Engineer: The target is bacterial tRNA(adenine(34)) deaminase: MSDNEFIQQAISLAIDNVKVGGRPFGAVIVNNGQVIASAVNQIITTNDPTAHAELLALREAGKVLGRTKLDDCIVYASGQPCPMCLAAMRMAGISKIFYAYSNEDAEPYGLSTASIAKVLRKEPEQQEGLQFTQIKTEDETQPRLYQFWSKQS

The starting nanobody is: DVQLVESGGGSVQAGGSLRLSCAASGRTSGVYYMAWFRQAPGKEREFVVAILLSVGSATYADSVKGRFTISVDNAKDTVYLQMNSLKPEDTAVYYCAAGPSGSLNFDNYAYWGLGTQVTVSS

Predicted structure:
Amino acid sequence: MSDNEFIQQAISLAIDNVKVGGRPFGAVIVNNGQVIASAVNQIITTNDPTAHAELLALREAGKVLGRTKLDDCIVYASGQPCPMCLAAMRMAGISKIFYAYSNEDAEPYGLSTASIAKVLRKEPEQQEGLQFTQIKTEDETQPRLYQFWSKQS
Amino acid sequence: DVQLVESGGGSVQAGGSLRLSCAASGRTSGVYYMAWFRQAPGKEREFVVAILLSVGSATYADSVKGRFTISVDNAKDTVYLQMNSLKPEDTAVYYCAAGPSGSLNFDNYAYWGLGTQVTVSS
């Protein structure tokens, strides 16, 4: 199958989700030319603010492959991934991402994440409306938690 | 709730063909995928094929690719699995599954049929 055929599957999932009252977002994950996982946005049905199509599909792909490194996978999304989903993809090692509808396409419909993406380009300490505070522990020269973890090997 | 009923299982000689069907009923509005899994004696349930119903696009397991073909009835409530060039290794209980997401992992699917036996003799 081609990249265009995979993107059409993501779009068709988005359309299916709209028909039952869901948001217009679908995603498929491909490994070795084969769809191994797919999902739709489930925020409305789950009240989970992280239940984006891409994020749900990534979780399932990890279960299918039995690993957290997904660097051999390709993501196809109906819409431009939001910063949360993009971060998840990058942490999983994904370097190929395709999407059909841009944030510009989505803006007139109230579906763009461009404004939050802009805020997130600043360091957390400089983001408006965010209190971002480190609370230092007793011994600042020795990160005891990470020392404990490293000794478990 | 969704009910899935498989049919078409049976016994056949190696090289033969069988056609399975799975009829879905009930609250099917959130069902975007249907799939077939199979379980041989002493083995775990394994992926055979999944189809995105709205498009008809299917993903096949490598072991059945080129021999098995899944299709959707125009009524959209039934899928068929045409199994050609059957081998003794295809002997298993075949289960129909359904849900809102596609996956090779059986744990992803919300609805299951009771299964139909396929036996391929050498």
């Amino acid at each position: 199958m081609s990249d265009n055929e995979f993107i059409q599957q993501a779009i068709s999932l988005a359309i299916d989700n709209v028909k039952v009252g869901g948001r217009p977002f679908g995603a498929v994950i491909v490994n070795n030319g084969q769809v191994i996982a797919s999902a739709v946005n489930q925020i409305i049905t789950t009240n989970d603010p992280t239940a984006h199509a891409e994020l749900l599909a990534l979780r399932e792909a990890g279960k299918v492959l039995g690993r957290t490194k997904l660097d051999d996978c390709i993501v196809y999304a109906s819409g431009q991934p939001c910063p949360m989903c993009l971060a998840a993809m990058r942490m999983a090692g994904i370097s190929k991402i395709f999407y059909a509808y841009s944030n510009e396409d989505a803006e007139p419909y109230g579906l763009s994440t461009a404004s939050i993406a802009k805020v997130l380009r600043k360091e957390p300490e400089q983001q408006e409306g965010l209190q971002f505070t480190q609370i230092k522990t007793e011994d600042e020269t020795q990160p005891r938690l990470y020392q404990f973890w490293s000794k478990q090997s | 709730d969704v009910q899935l009923v498989e049919s078409g299982g049976g016994s056949v000689q190696a090289g033969g063909s069988l056609r399975l069907s799975c009829a879905a009923s009930g609250r099917t509005s959130g069902v975007y995928y249907m799939a077939w899994f199979r379980q041989a004696p002493g083995k775990e349930r394994e992926f055979v094929v999944a189809i995105l119903l709205s498009v008809g696009s299917a993903t096949y397991a490598d072991s059945v690719k080129g021999r098995f073909t899944i299709s959707v009835d125009n009524a959209k409530d039934t899928v068929y699995l045409q199994m050609n060039s059957l081998k003794p290794e295809d002997t298993a209980v075949y289960y129909c599954a359904a849900g809102p997401s596609g996956s090779l992992n059986f744990d992803n699917y919300a609805y299951w049929g009771l299964g139909t036996q396929v036996t391929v003799s050498s």

Analyst: Every structure and outcome here is a prediction, with no binding measurements behind it.

Engineer: Numbering each chain sequentially, the first candidate changes the binder's S to N at position 54 in CDR2 and N to W at position 105 in CDR3. S54 hydrogen-bonds to target D16, while N105 grazes target E60, K63 and V64. What happens?

Analyst: It underperforms the starting design in silico by a wide margin. No reliable binding pose emerges, so contacts cannot show which change is responsible.

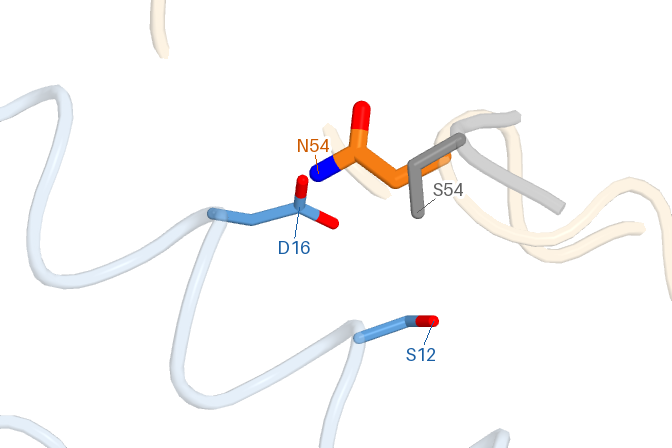
S to N at position 54, overlaid on the earlier pose, with the old side chain gray, the new one orange and target S12 and D16 blue. Dashes in these pictures mark polar contacts in a single prediction; the description keeps to bonds found in a majority of the models.

Engineer: What about S to F at position 103 in CDR3? The serine rests against target E60 and hydrogen-bonds to it.

Analyst: This is expected to be a much weaker binder, and its placement is uncertain. Phenylalanine has no hydroxyl to offer E60, and its ring may be too bulky here.

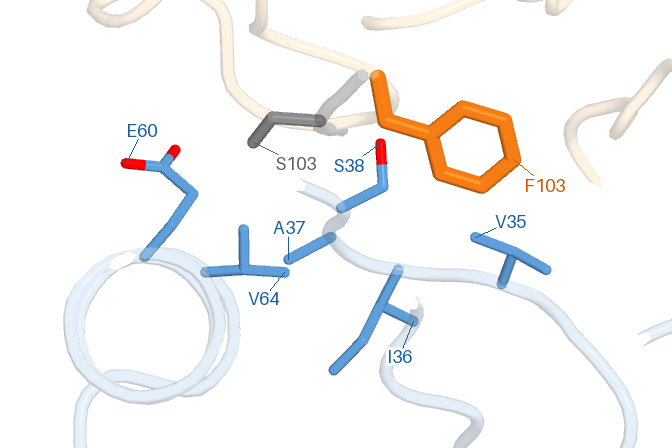
S to F at position 103, overlaid on the earlier pose near target S38, E60 and V64.

Engineer: Suppose CDR3 takes G to E at position 102 and L to M at position 104. G102 makes backbone hydrogen bonds with target S38. L104 makes one with target I36 and packs against I36 and V64.

Analyst: The pair underperforms badly in silico, with no dependable pose. A side chain at 102 might hinder the close backbone approach, but the two effects cannot be separated.

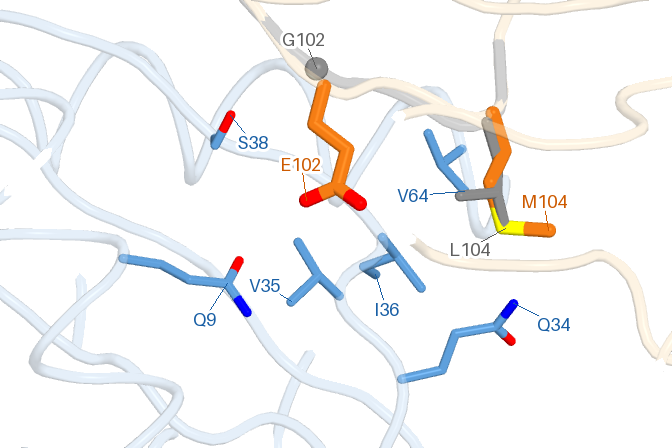
G to E at position 102 and L to M at position 104, overlaid on the earlier pose near target I36, S38 and V64.

Engineer: In CDR1, Y33 lies against target L13 and S38 and hydrogen-bonds to S38. How does Y to S at position 33 fare?

Analyst: A far weaker binder is expected, and the complex is poorly defined. Serine keeps a hydroxyl, but probably lacks the reach and packing surface of the ring.

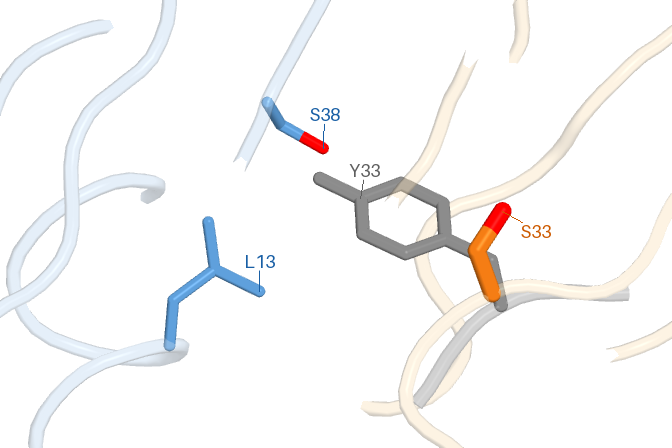
Y to S at position 33, with target L13 and S38.

Engineer: Take L to W at position 53 with T to S at position 59, both in CDR2. L53 has no consistent target contact, and T59 touches target Q34.

Analyst: That candidate greatly underperforms in silico and has no trustworthy pose. Tryptophan might distort the loop, or threonine's methyl group might be missed, but neither change is tested alone.

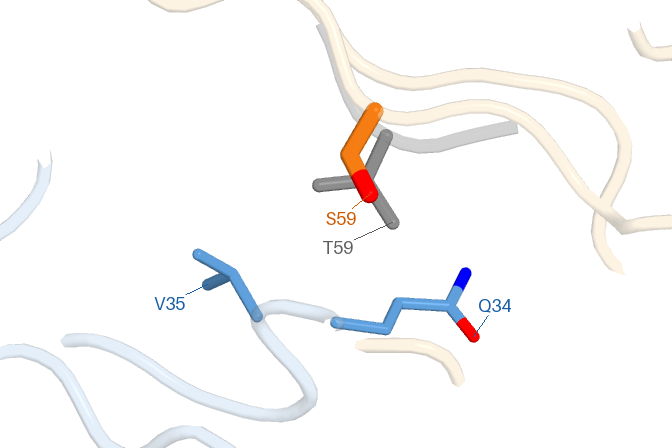
T to S at position 59, with target Q34 and V35.

Engineer: And S to E at position 103, replacing the serine that hydrogen-bonds to target E60?

Analyst: It is expected to be a much weaker binder, with no clear docking position. Glutamate could repel E60. Since phenylalanine also fares poorly, the site may simply need a small hydrogen-bond donor.

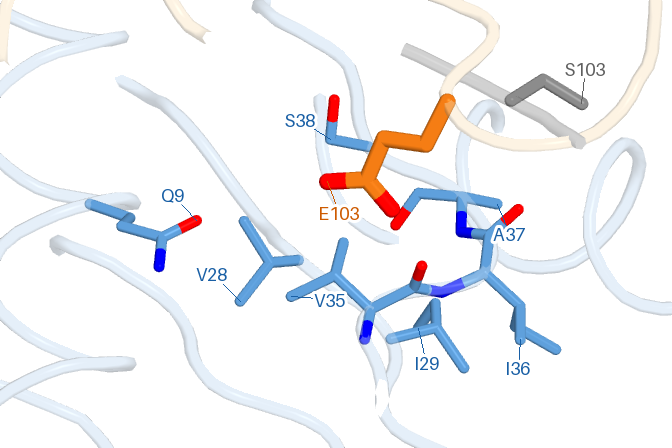
S to E at position 103, overlaid on the earlier pose near target V35, I36, A37 and S38.

Engineer: Another CDR3 candidate has L to I at position 104 and N to Y at position 108. L104 contacts target I36 and V64, and N108 leans on target E60.

Analyst: In silico it underperforms heavily, leaving no credible pose to inspect. Isoleucine branches closer to the backbone and tyrosine adds bulk, so either could spoil the fit.

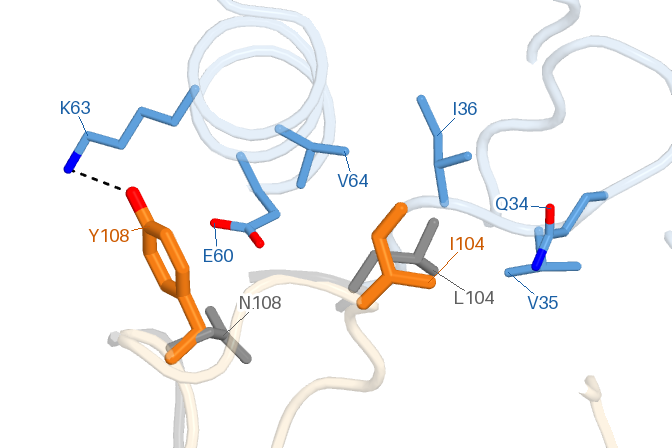
L to I at position 104 and N to Y at position 108, with target I36, E60, K63 and V64.

Engineer: What of S to R at position 54 plus N to K at position 105? S54 bonds to target D16, and N105 only brushes target E60, K63 and V64.

Analyst: The expectation is a far weaker binder, without a settled pose. Placing positive charges near acidic residues is not enough here. Arginine may be too large for position 54, though the lysine could also contribute.

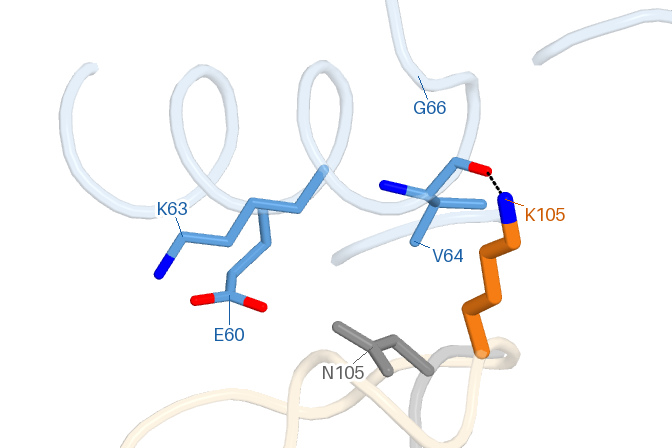
N to K at position 105, with target E60, K63, V64 and G66.

Engineer: Consider Y to K at position 32 in CDR1 and T to V at position 59. Y32 covers target L13, D16 and V40 and hydrogen-bonds to N17, while T59 meets target Q34.

Analyst: This underperforms sharply in silico, and the binder cannot be placed reliably. Lysine would put a charge against a partly hydrophobic patch, a plausible cost, but valine also removes a hydroxyl at 59.

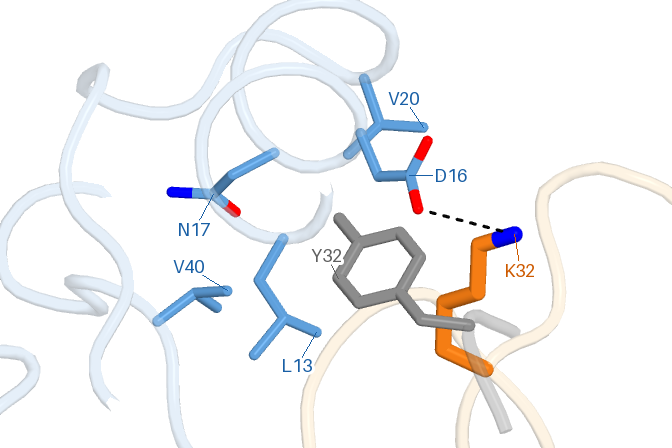
Y to K at position 32, with target L13, D16, N17, V20 and V40.

Engineer: How about S to H at position 54 alone, where the serine hydrogen-bonds to target D16?

Analyst: It is expected to be a much weaker binder. Yet H54 keeps a hydrogen bond to D16 and also packs against it, so the contacts do not explain the drop. All three candidates with a larger residue here do poorly, which suggests that small size matters.

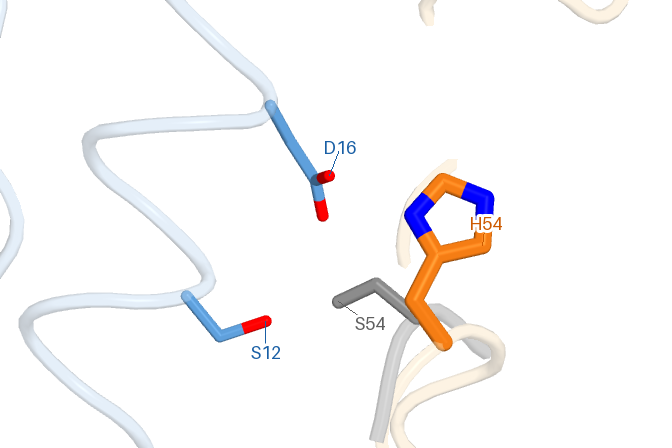
S to H at position 54, with target S12 and D16.

Engineer: Next are S to Y at position 29 in CDR1 and G to Y at position 102. S29 skims target V20, and G102 pairs its backbone with target S38.

Analyst: The candidate underperforms in silico, though less severely, so the starting design remains the current lead. Y29 packs against V20. Y102 keeps the S38 bonds, lies along target V35, I36 and A37, and hydrogen-bonds to the V35 backbone. Binder Y32 also gains packing with target N17.

However, binder S57 loses contact with target Q9, and binder S101 and L104 lose their hydrogen bonds to the backbones of target S38 and I36. The added bulk may shift the loops at a cost that outweighs the gains.

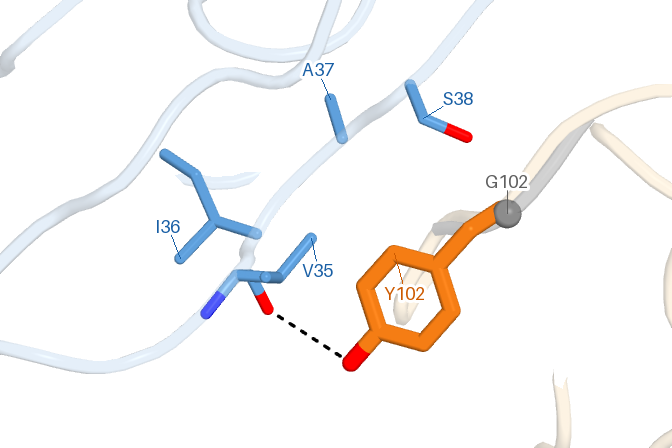
G to Y at position 102, with target V35, I36, A37 and S38.

Engineer: What does Y to F at position 32 do? The tyrosine sits on target L13, D16 and V40, with a hydrogen bond to N17.

Analyst: It outperforms the starting design in silico by a large margin and becomes the current lead. F32 gives up the hydrogen bond, keeps the other contacts, and adds packing against target N17 and V20. Without a hydroxyl to accommodate, the ring probably settles more snugly onto this partly hydrophobic surface.

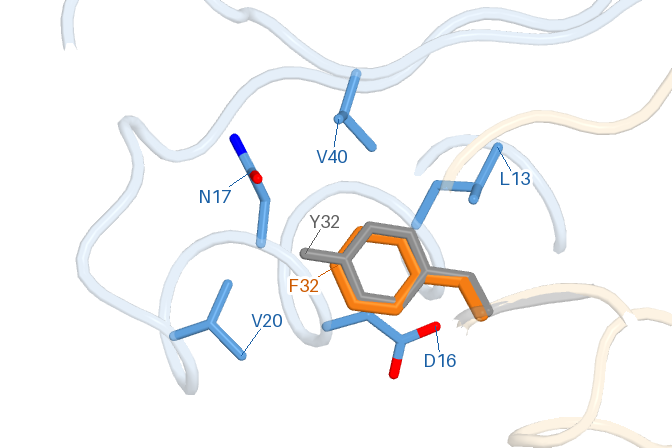
Y to F at position 32, with target L13, D16, N17, V20 and V40.

Engineer: With F32 carried forward, what follows from L to S at position 104? The leucine packs against target I36 and V64 and shares a backbone hydrogen bond with I36.

Analyst: That is expected to be a far weaker binder than the current lead. S104 hardly reaches either residue, and the backbone bond is gone. Serine seems too short and polar to cover this hydrophobic pair.

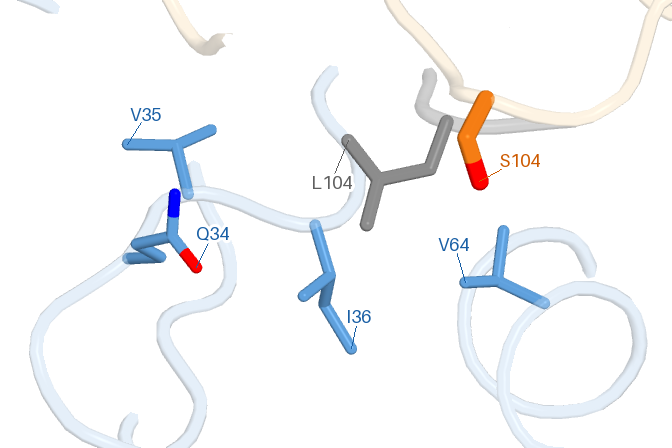
L to S at position 104, with target Q34, V35, I36 and V64.

Engineer: And F to I at position 32, where the ring spans target L13, D16, N17, V20 and V40?

Analyst: It strongly underperforms the current lead in silico and yields no convincing pose. Hydrophobicity alone appears insufficient, as a shorter, branched side chain probably cannot cover the same area as a flat ring.

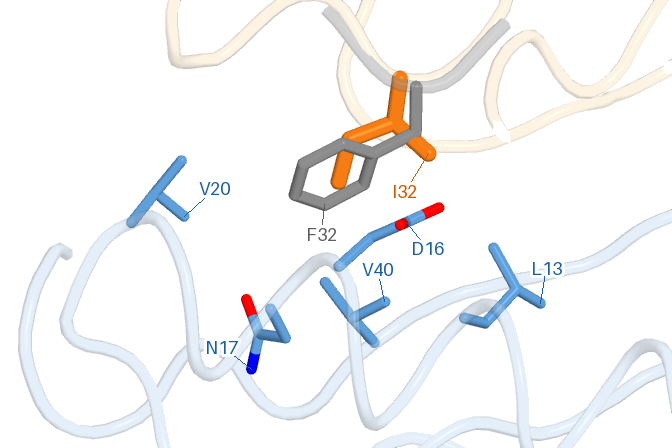
F to I at position 32, with target L13, D16, N17, V20 and V40.

Engineer: What about S to A at position 29 with N to R at position 105? In the current lead, S29 grazes target V20 and N105 hydrogen-bonds to target E60.

Analyst: This candidate is expected to be a stronger binder, and both changes are kept. A29 still only brushes V20. R105 forms a salt bridge with E60 and packs along target E60, K63 and V64, despite the nearby positive charge of K63. The charge pairing and added packing may help, but neither change is isolated, so the gain belongs to the pair.

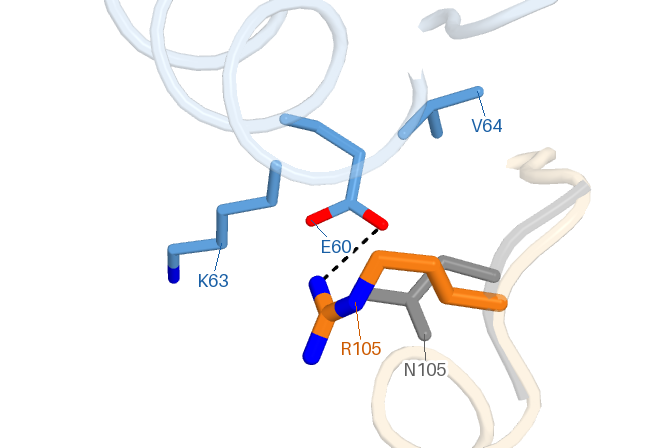
N to R at position 105, with target E60, K63 and V64.

Engineer: Which design comes out best overall?

Analyst: The one combining S to A at position 29, Y to F at position 32 and N to R at position 105. It is expected to be a much stronger binder than the starting design, and its interface is modelled with confidence.

Its sequence is: DVQLVESGGGSVQAGGSLRLSCAASGRTAGVFYMAWFRQAPGKEREFVVAILLSVGSATYADSVKGRFTISVDNAKDTVYLQMNSLKPEDTAVYYCAAGPSGSLRFDNYAYWGLGTQVTVSS

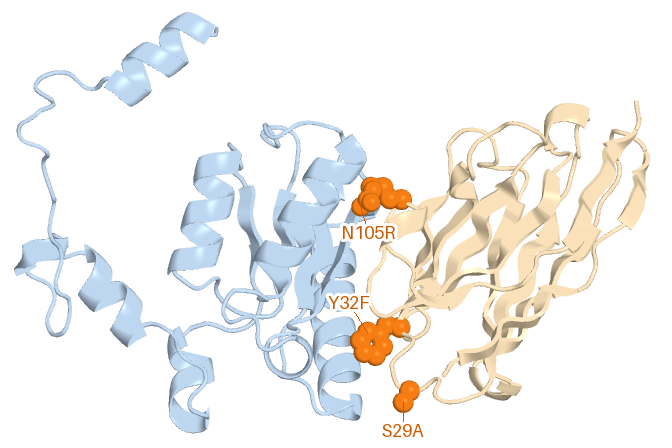
The whole final complex, with the target pale blue, the binder pale orange and the side chains that differ from the start as orange spheres.

Engineer: So what does this target want from a binder?

Analyst: The predictions favor aromatic rings in CDR1: phenylalanine at 32 against target L13, N17, V20 and V40, and tyrosine at 33 reaching target L13 and S38. In CDR3, they favor glycine at 102 for backbone pairing with the target strand at S38, and leucine at 104 over target I36 and V64. Small hydrogen-bond donors suit the acidic residues, with binder S54 facing target D16 and binder S103 facing target E60. Arginine at 105, in company with alanine at 29, adds a salt bridge to E60.

They disfavor removing the rings at 32 or 33, enlarging 54 or 103, and making 104 small and polar. Bulk at 102 also looks costly, although it appears only in paired changes. Extra contacts do not ensure stronger predicted binding, particularly when existing backbone hydrogen bonds are lost along the way.